Side-chain substitutions in a nanobody directed at an Arthrobacter YlxR domain protein

The site examined here mixes two kinds of chemistry. Nonpolar side chains from a helix and neighboring strands lie among charged residues and loop backbone, so a binder must cover greasy surface without leaving polar groups unpaired. The target is a YlxR domain-containing protein from an unclassified Arthrobacter, possibly one domain of it, and the binder is a 120-residue nanobody. All complexes are models, and every binding outcome is a prediction drawn from them.

Target sequence: MAAQDSSAHAELTLPNPAVRTCIGCRKATARDQLIRLVRSTNGTGETVALVDVQARMPGRGAWLHPGLECWRLAIKRRAIGRALPGVTNVHAVELFAEEGLPTQA

Starting nanobody: QVQLQESGGGLVQPGGSLRLSCAASGLTRGVNIMSWYRQAPGKERELVATTYLSTPATQYADSVKGRFTISRDNAKNTVSLQMNSLKPEDTAVYYCNLLNVRNGIVEEYWGQGTQVTVSS

Predicted structure:
């Protein structure tokens, strides 16, 4: 099967757009089309997931499409804990799913 | 309009402590995330600490973990940064930042900055 390289000049010359897998739907997508989650702690030492809105927080990232379905899948299937080992608290992610995600225009 | 008011900067000797505060007014519905950033001369502005206002979810830069603590006041509209064991490399202008996120729209607000100088 021949690889189609005619549309890949940005990948060859500008490899900035990394591809990441959405942990909800498992589809590979350009990173700039996904929202980043990171692992951290709260004030009691519990390991939490945070939504890294501007993708500037340190650490390993997990990635989700900006749609509620992917967020619900990730939470229901415990994909956040698999992608960010040790996370036991996803309250910040749940809050963001409720209020922060774009609505369908 | 959202406004951020910073206080607590100053001059301190190495090993000393300072507490910065940032009071937010005019907050609206949505996910509100407050952060401290700092910028030293000749360096890029860097994230120091962050917290969600409605849930205690925090993040720290590696360079300040164990020395700095971000906390929220009972009113949830004020955050503080307790800075202990200060080092000369902590010298910077510290900025309060707020992100309000609702329905995919991000609004960002900055305070005026407060100088922290750690010098022997």
């Amino acid at each position: 099967m021949a690889a189609q390289d005619s549309s890949a000049h940005a990948e060859l010359t500008l490899p900035n757009p990394a591809v990441r897998t959405c942990i909800g739907c498992r589809k590979a997508t350009a990173r700039d089309q996904l929202i980043r989650l990171v692992r951290s702690t709260n004030g009691t030492g519990e390991t939490v997931a945070l939504v890294d809105v501007q993708a500037r927080m340190p650490g390993r990232g997990a990635w989700l499409h900006p749609g509620l379905e992917c967020w619900r899948l990730a939470i229901k299937r415990r994909a956040i804990g698999r992608a960010l080992p040790g996370v036991t608290n996803v309250h910040a992610v749940e809050l963001f799913a409720e209020e922060g995600l774009p609505t369908q225009a | 309009q959202v406004q951020l008011q910073e206080s607590g900067g100053g001059l301190v000797q190495p090993g000393g402590s300072l507490r910065l505060s940032c009071a937010a007014s005019g907050l609206t519905r949505g996910v509100n995330i407050m952060s401290w950033y700092r910028q030293a001369p000749g360096k890029e502005r860097e994230l120091v600490a962050t917290t969600y206002l409605s849930t205690p979810a925090t993040q720290y830069a590696d360079s300040v973990k164990g020395r700095f603590t971000i906390s929220r006041d009972n009113a949830k509209n004020t955050v503080s940064l307790q800075m202990n064991s200060l080092k000369p490399e902590d010298t910077a202008v510290y900025y309060c930042n707020l992100l309000n996120v609702r329905n995919g729209i991000v609004e960002e607000y900055w305070g005026q900055g407060t100088q922290v100088t750690v010098s022997s």

Numbering is sequential along each chain and follows no antibody scheme. Substitutions always refer to the binder, and target residues are identified as such. Each trial is compared with the current lead, initially the starting nanobody.

Trial 1. N103G removes a CDR3 side chain that rests against target T103, at a position whose backbone hydrogen-bonds to that of target E99. Predicted affinity is essentially unchanged, and the substitution is not kept. Glycine loses the side-chain contact but preserves the hydrogen bond, suggesting that the asparagine side chain contributes little.

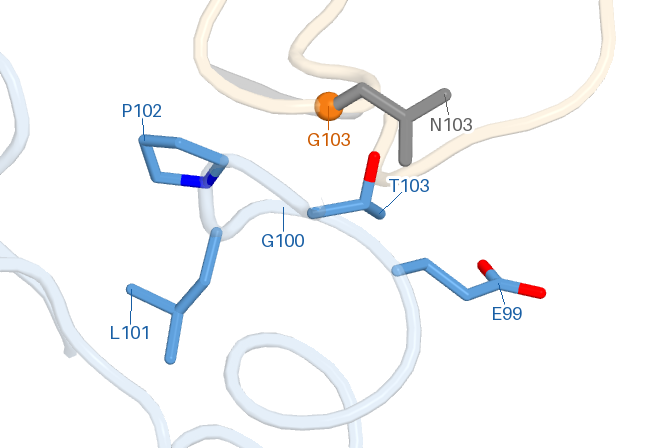
N103G near target E99, G100 and T103, with the old side chain in gray, the new one in orange and target residues in blue. The close-ups each come from a single predicted structure, whose polar contacts are dashed; some don't hold up in repeat predictions, and the text doesn't count them.

Trial 2. V31I+T55P+P56D alters CDR1 and CDR2. V31 lies against target L95, F96 and E99, T55 touches target A92, and P56 only grazes target N42 and G43. The combination is computed to be favorable and becomes the current lead. I31 keeps the same partners, P55 spreads across target H91, A92 and L95, and D56 meets target N42 while hydrogen-bonding to the backbone of target G43. Binder A57 loses contact with target L50. Fuller helix coverage and the new hydrogen bond are both plausible causes, but their contributions cannot be separated.

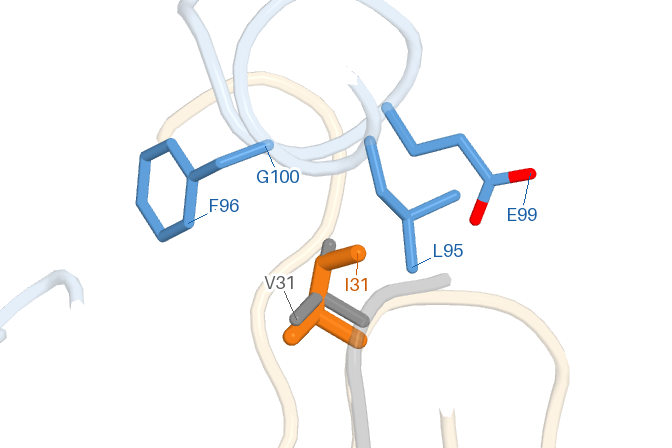
V31I beside target L95, F96, E99 and G100.

Trial 3. Y52F+T58I+G104I replaces three hydrogen-bonding residues. Y52 contacts target L50 and A92 and bonds to the backbone of target V51, T58 bonds to target S40 and T41, and G104 pairs backbone to backbone with target G100. The variant ranks far lower and is dropped. No reliable binding arrangement emerges, so the loss of two hydroxyls and crowding at position 104 remain only candidate explanations.

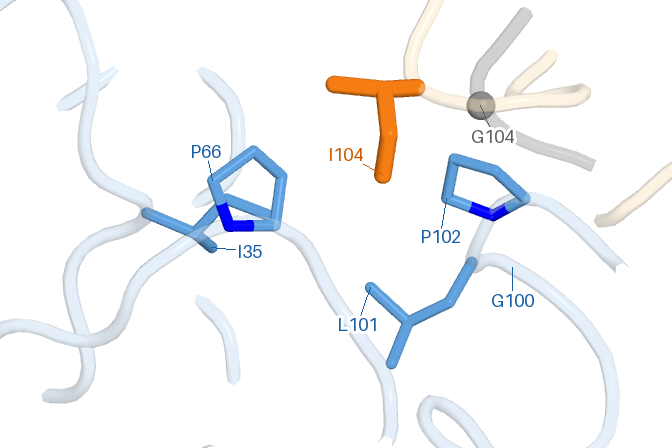
G104I with target I35, P66, G100, L101 and P102.

Trial 4. Q59L+N103R changes CDR2 and CDR3. Q59 hydrogen-bonds to the backbone of target R39 and touches target M57, while N103 contacts target E99 and T103. The pair is predicted to boost binding, and both substitutions enter the current lead. L59 gives up the hydrogen bond but settles among target V38, S40, L50, M57 and P58, whereas R103 reproduces the asparagine's contacts. Leucine's fit to this largely nonpolar patch is the likelier source of the gain, although it is not tested alone.

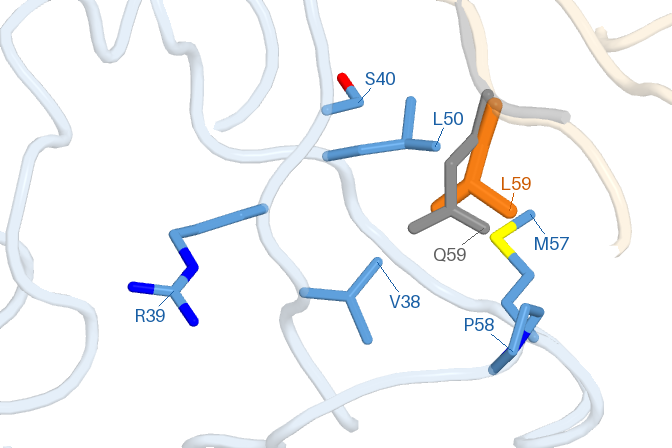
Q59L among target V38, R39, S40, L50, M57 and P58.

Trial 5. L59Q+L99V+G104F restores glutamine in that patch, shortens the CDR3 leucine lying on target V53 and Q54, and replaces the glycine paired with target G100. The calculation strongly disfavors the set, and none of it is retained. Q59 recovers its bond to target R39 but keeps only target M57 from the patch, and V99 scarcely reaches its partners. F104 holds the backbone bond and adds target I35, P66, L101 and P102, while binder R103 loses target T103. The new aromatic contacts apparently cannot offset the lost packing, or themselves strain the loop.

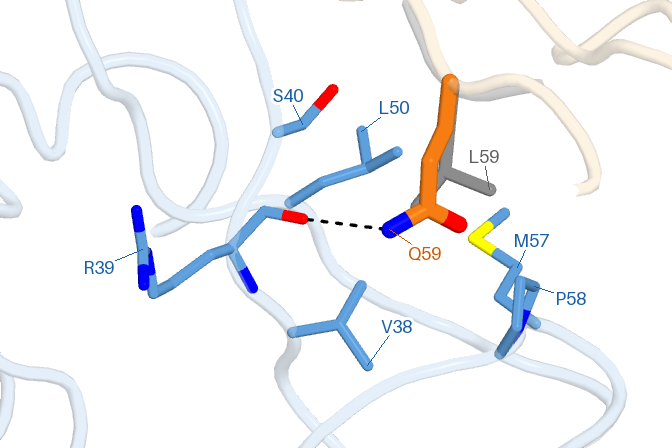
L59Q with target V38, R39, S40, L50, M57 and P58.

Trial 6. Y52P replaces the CDR2 tyrosine that contacts target L50 and A92 and hydrogen-bonds to the backbone of target V51. Predicted affinity is higher, and this variant becomes the current lead. P52 touches only target L50. Elsewhere, binder P55 picks up target L95, a contact also seen in trial 2, and binder L99 loses target V53. These contacts do not readily explain the gain; proline may hold CDR2 in a shape that suits the site.

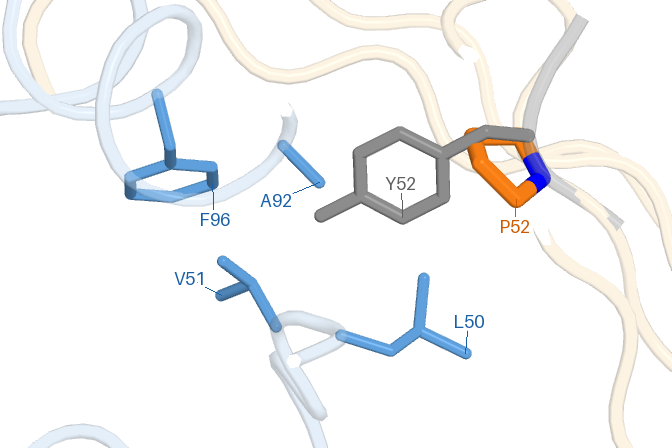
Y52P near target L50, V51, A92 and F96.

Trial 7. G30V+P52T changes a CDR1 glycine at the fringe of target E99 and the proline resting on target L50. The pair ranks lower and is discarded. V30 finds no stable partner, T52 only brushes target L50, and binder L59 slips away from target V38 and S40. This would fit a role for proline in organizing CDR2, though G30V may share the cost.

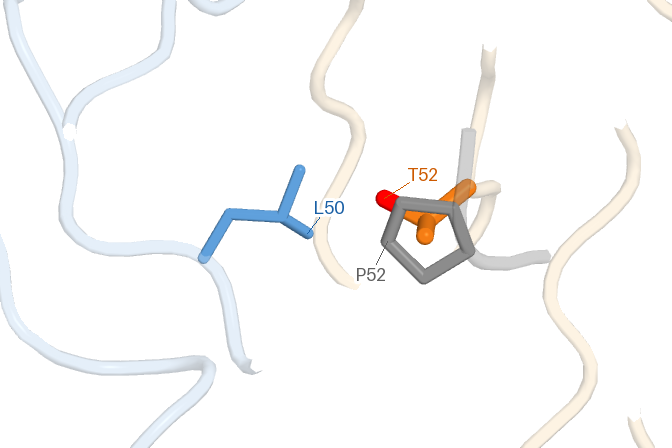
P52T beside target L50.

Trial 8. L99R puts a positive charge in place of the CDR3 leucine that contacts target Q54. The substitution is predicted to diminish binding, so leucine stays. R99 still reaches target Q54 but lies close to the like charge of target R56. Binder framework residue Y37 loses its hydrogen bond and packing with that arginine, and binder V106 loses target V53. Repulsion probably unsettles this corner of the interface.

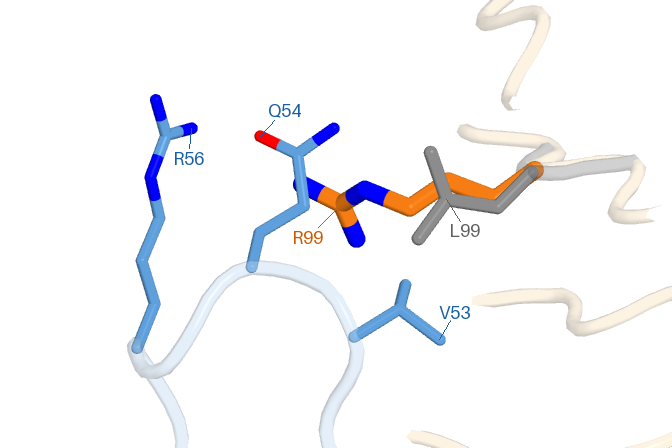
L99R with target V53, Q54 and R56.

Trial 9. L99R+V101T+R103Y alters three CDR3 residues. L99 touches target Q54, V101 sits against target V53, F96 and G100, and R103 contacts target E99 and T103. The combination is computed to be highly unfavorable and is not adopted. The model cannot place the nanobody with confidence. L99R already carries a predicted cost, and a hydroxyl in the nonpolar surroundings of position 101 may add to it, but the effect of R103Y is unresolved.

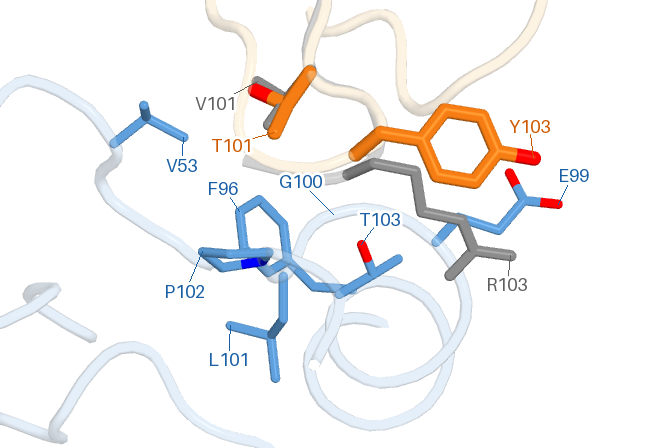
R103Y and V101T laid onto the earlier design's pose, near target V53, F96, E99, G100 and T103.

Trial 10. G104D adds a short acidic side chain to the CDR3 residue whose backbone pairs with target G100. Predicted affinity is much lower, and glycine is retained. The complex has no dependable geometry from which to read contacts. Because this substitution is isolated, it shows that the position is sensitive in the model, perhaps because the loop needs glycine's small size or its wider range of backbone angles.

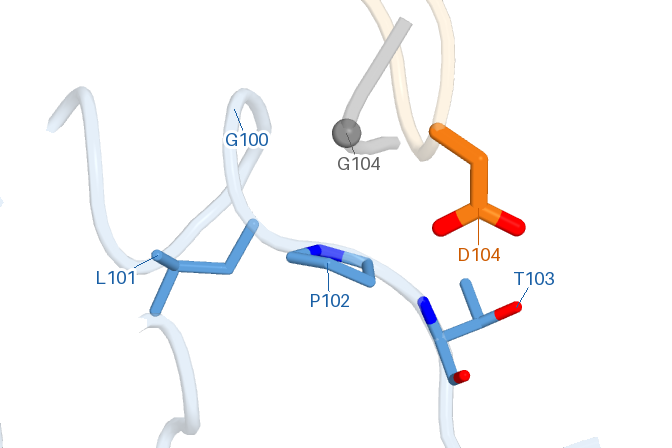
G104D laid onto the earlier design's pose, beside target G100, L101, P102 and T103.

Trial 11. G30R+L59M replaces the glycine skirting target E99 and the leucine seated among target V38, S40, L50, M57 and P58. The variant ranks far lower, leaving the current lead in place. R30 forms a salt bridge with target E99, but M59 keeps only target M57 and P58, and binder P55 loses target L95. A salt bridge at the rim seems insufficient to repay the lost packing, although either substitution could be harmful.

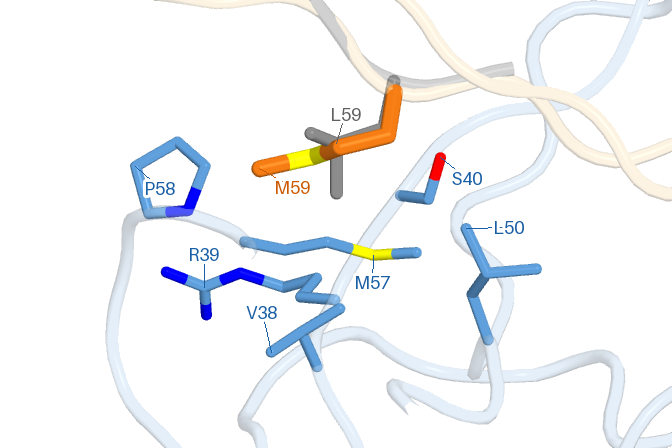
L59M with target V38, R39, S40, L50, M57 and P58.

Trial 12. I31F+R103N enlarges the CDR1 residue lying on target L95, F96 and E99, and reverts the arginine that contacts target E99 and T103. The pair is strongly disfavored by the calculation and is set aside. F31 keeps target L95 and F96 but loses E99, and N103 has only faint contacts and no backbone hydrogen bond. Since asparagine makes that bond in earlier designs, the bulky ring may be displacing the binder from the helix.

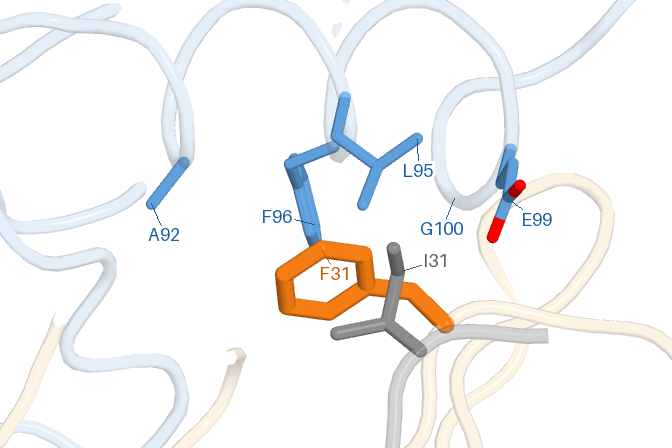
I31F near target A92, L95, F96, E99 and G100.

Trial 13. I31L+G104R moves the branch point of the side chain on target L95, F96 and E99, and replaces the glycine bonded to target G100. The pair is predicted to diminish binding sharply and is not carried forward. The modeled placement is too uncertain to interpret. Every variant lacking G104 so far ranks much lower, which casts suspicion on G104R and leaves I31L unjudged.

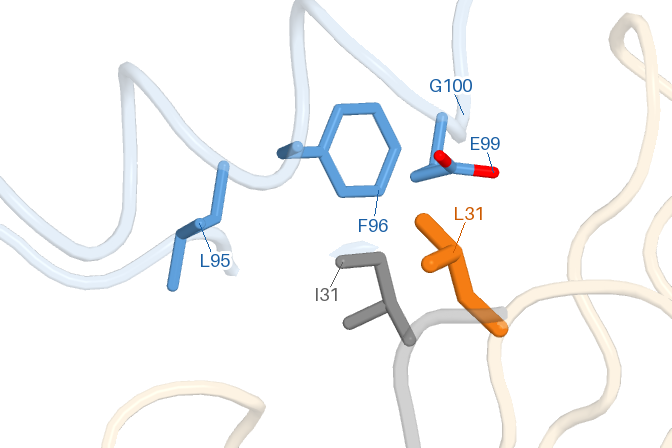
I31L beside target L95, F96, E99 and G100.

Trial 14. P52W+D56E enlarges two CDR2 residues: the proline on target L50, and the aspartate that touches target N42 and bonds to the backbone of target G43. The result is computed to be unfavorable, and the current lead stands. W52 spans target L50, V51, A92 and F96, but E56 loses the hydrogen bond and sits only loosely near the loop. Binder Y37 also loses target R56, and binder P55 loses target L95. The indole may shift the binder, or glutamate may be too long for the bond.

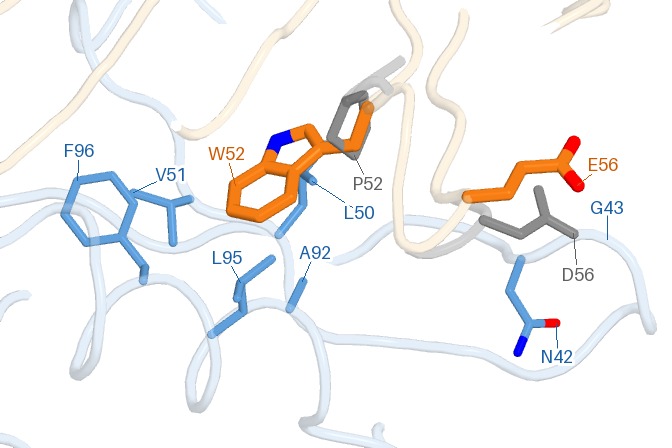
P52W and D56E with target N42, G43, L50, V51, A92 and F96.

Trial 15. V101A trims the CDR3 valine that contacts target V53, F96 and G100. The variant ranks about level with the current lead, which keeps valine. A101 touches only target F96, but binder L99 regains target V53, which may compensate for the smaller side chain.

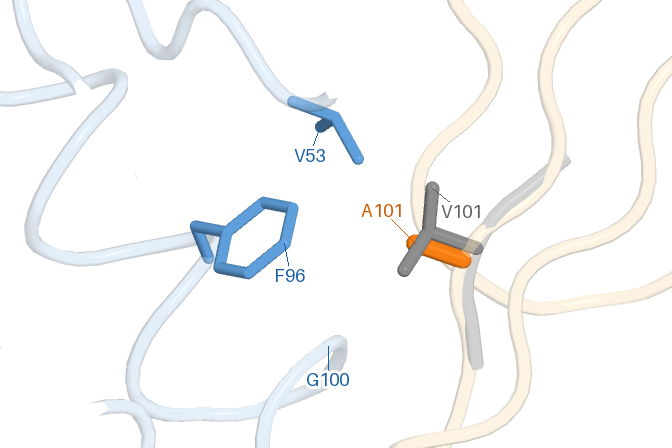
V101A beside target V53, F96 and G100.

Trial 16. R103T+E108D shortens two CDR3 side chains. R103 contacts target E99 and T103, while E108 hydrogen-bonds to target Q54 and forms a salt bridge with target R56. Predicted affinity is far lower, and neither substitution is kept. No trustworthy complex is obtained. Aspartate may fall short of glutamate's partners, or branched threonine may disturb the loop backbone; the trial does not distinguish these.

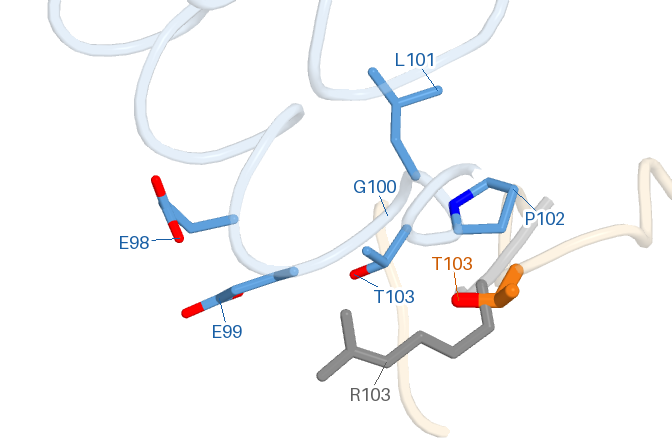
R103T near target E98, E99, G100, P102 and T103.

The best design overall is the one from trial 6, carrying V31I+Y52P+T55P+P56D+Q59L+N103R. It ranks far higher than the starting nanobody, and its interface is predicted with confidence.

Final nanobody: QVQLQESGGGLVQPGGSLRLSCAASGLTRGINIMSWYRQAPGKERELVATTPLSPDATLYADSVKGRFTISRDNAKNTVSLQMNSLKPEDTAVYYCNLLNVRRGIVEEYWGQGTQVTVSS

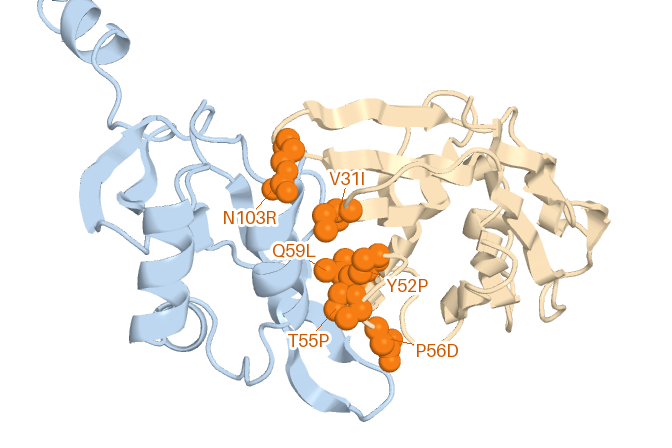
The whole final complex, with the target in pale blue, the binder in pale orange and side chains that differ from the start as orange spheres.

Against this target, the predictions favor compact nonpolar side chains on the helix and strand surfaces. These are isoleucine at binder position 31 against target L95 and F96, proline at 55 along the same helix, proline at 52 on target L50, and leucine at 59 in the patch around target V38, L50 and M57. Only the proline at 52 is shown to help on its own. Binder position 101 accepts valine or alanine beside target F96.

The favored polar contacts are binder D56 and T58 with the target backbone at G43 and T41, and binder Y37 and E108 with target R56. The backbone of binder positions 103 and 104 pairs with target E99 and G100. Position 103 shows some tolerance, whereas the predictions consistently favor glycine at 104.

The calculations argue against a side chain at binder position 104 and a positive charge at 99, near target R56. With less certainty, because other substitutions accompany them, they also disfavor large aromatics at 31 and 52, glutamine or methionine at 59, and altered acid length at 56 or 108. Added contacts alone do not raise predicted affinity when existing packing and backbone hydrogen bonds are lost alongside them.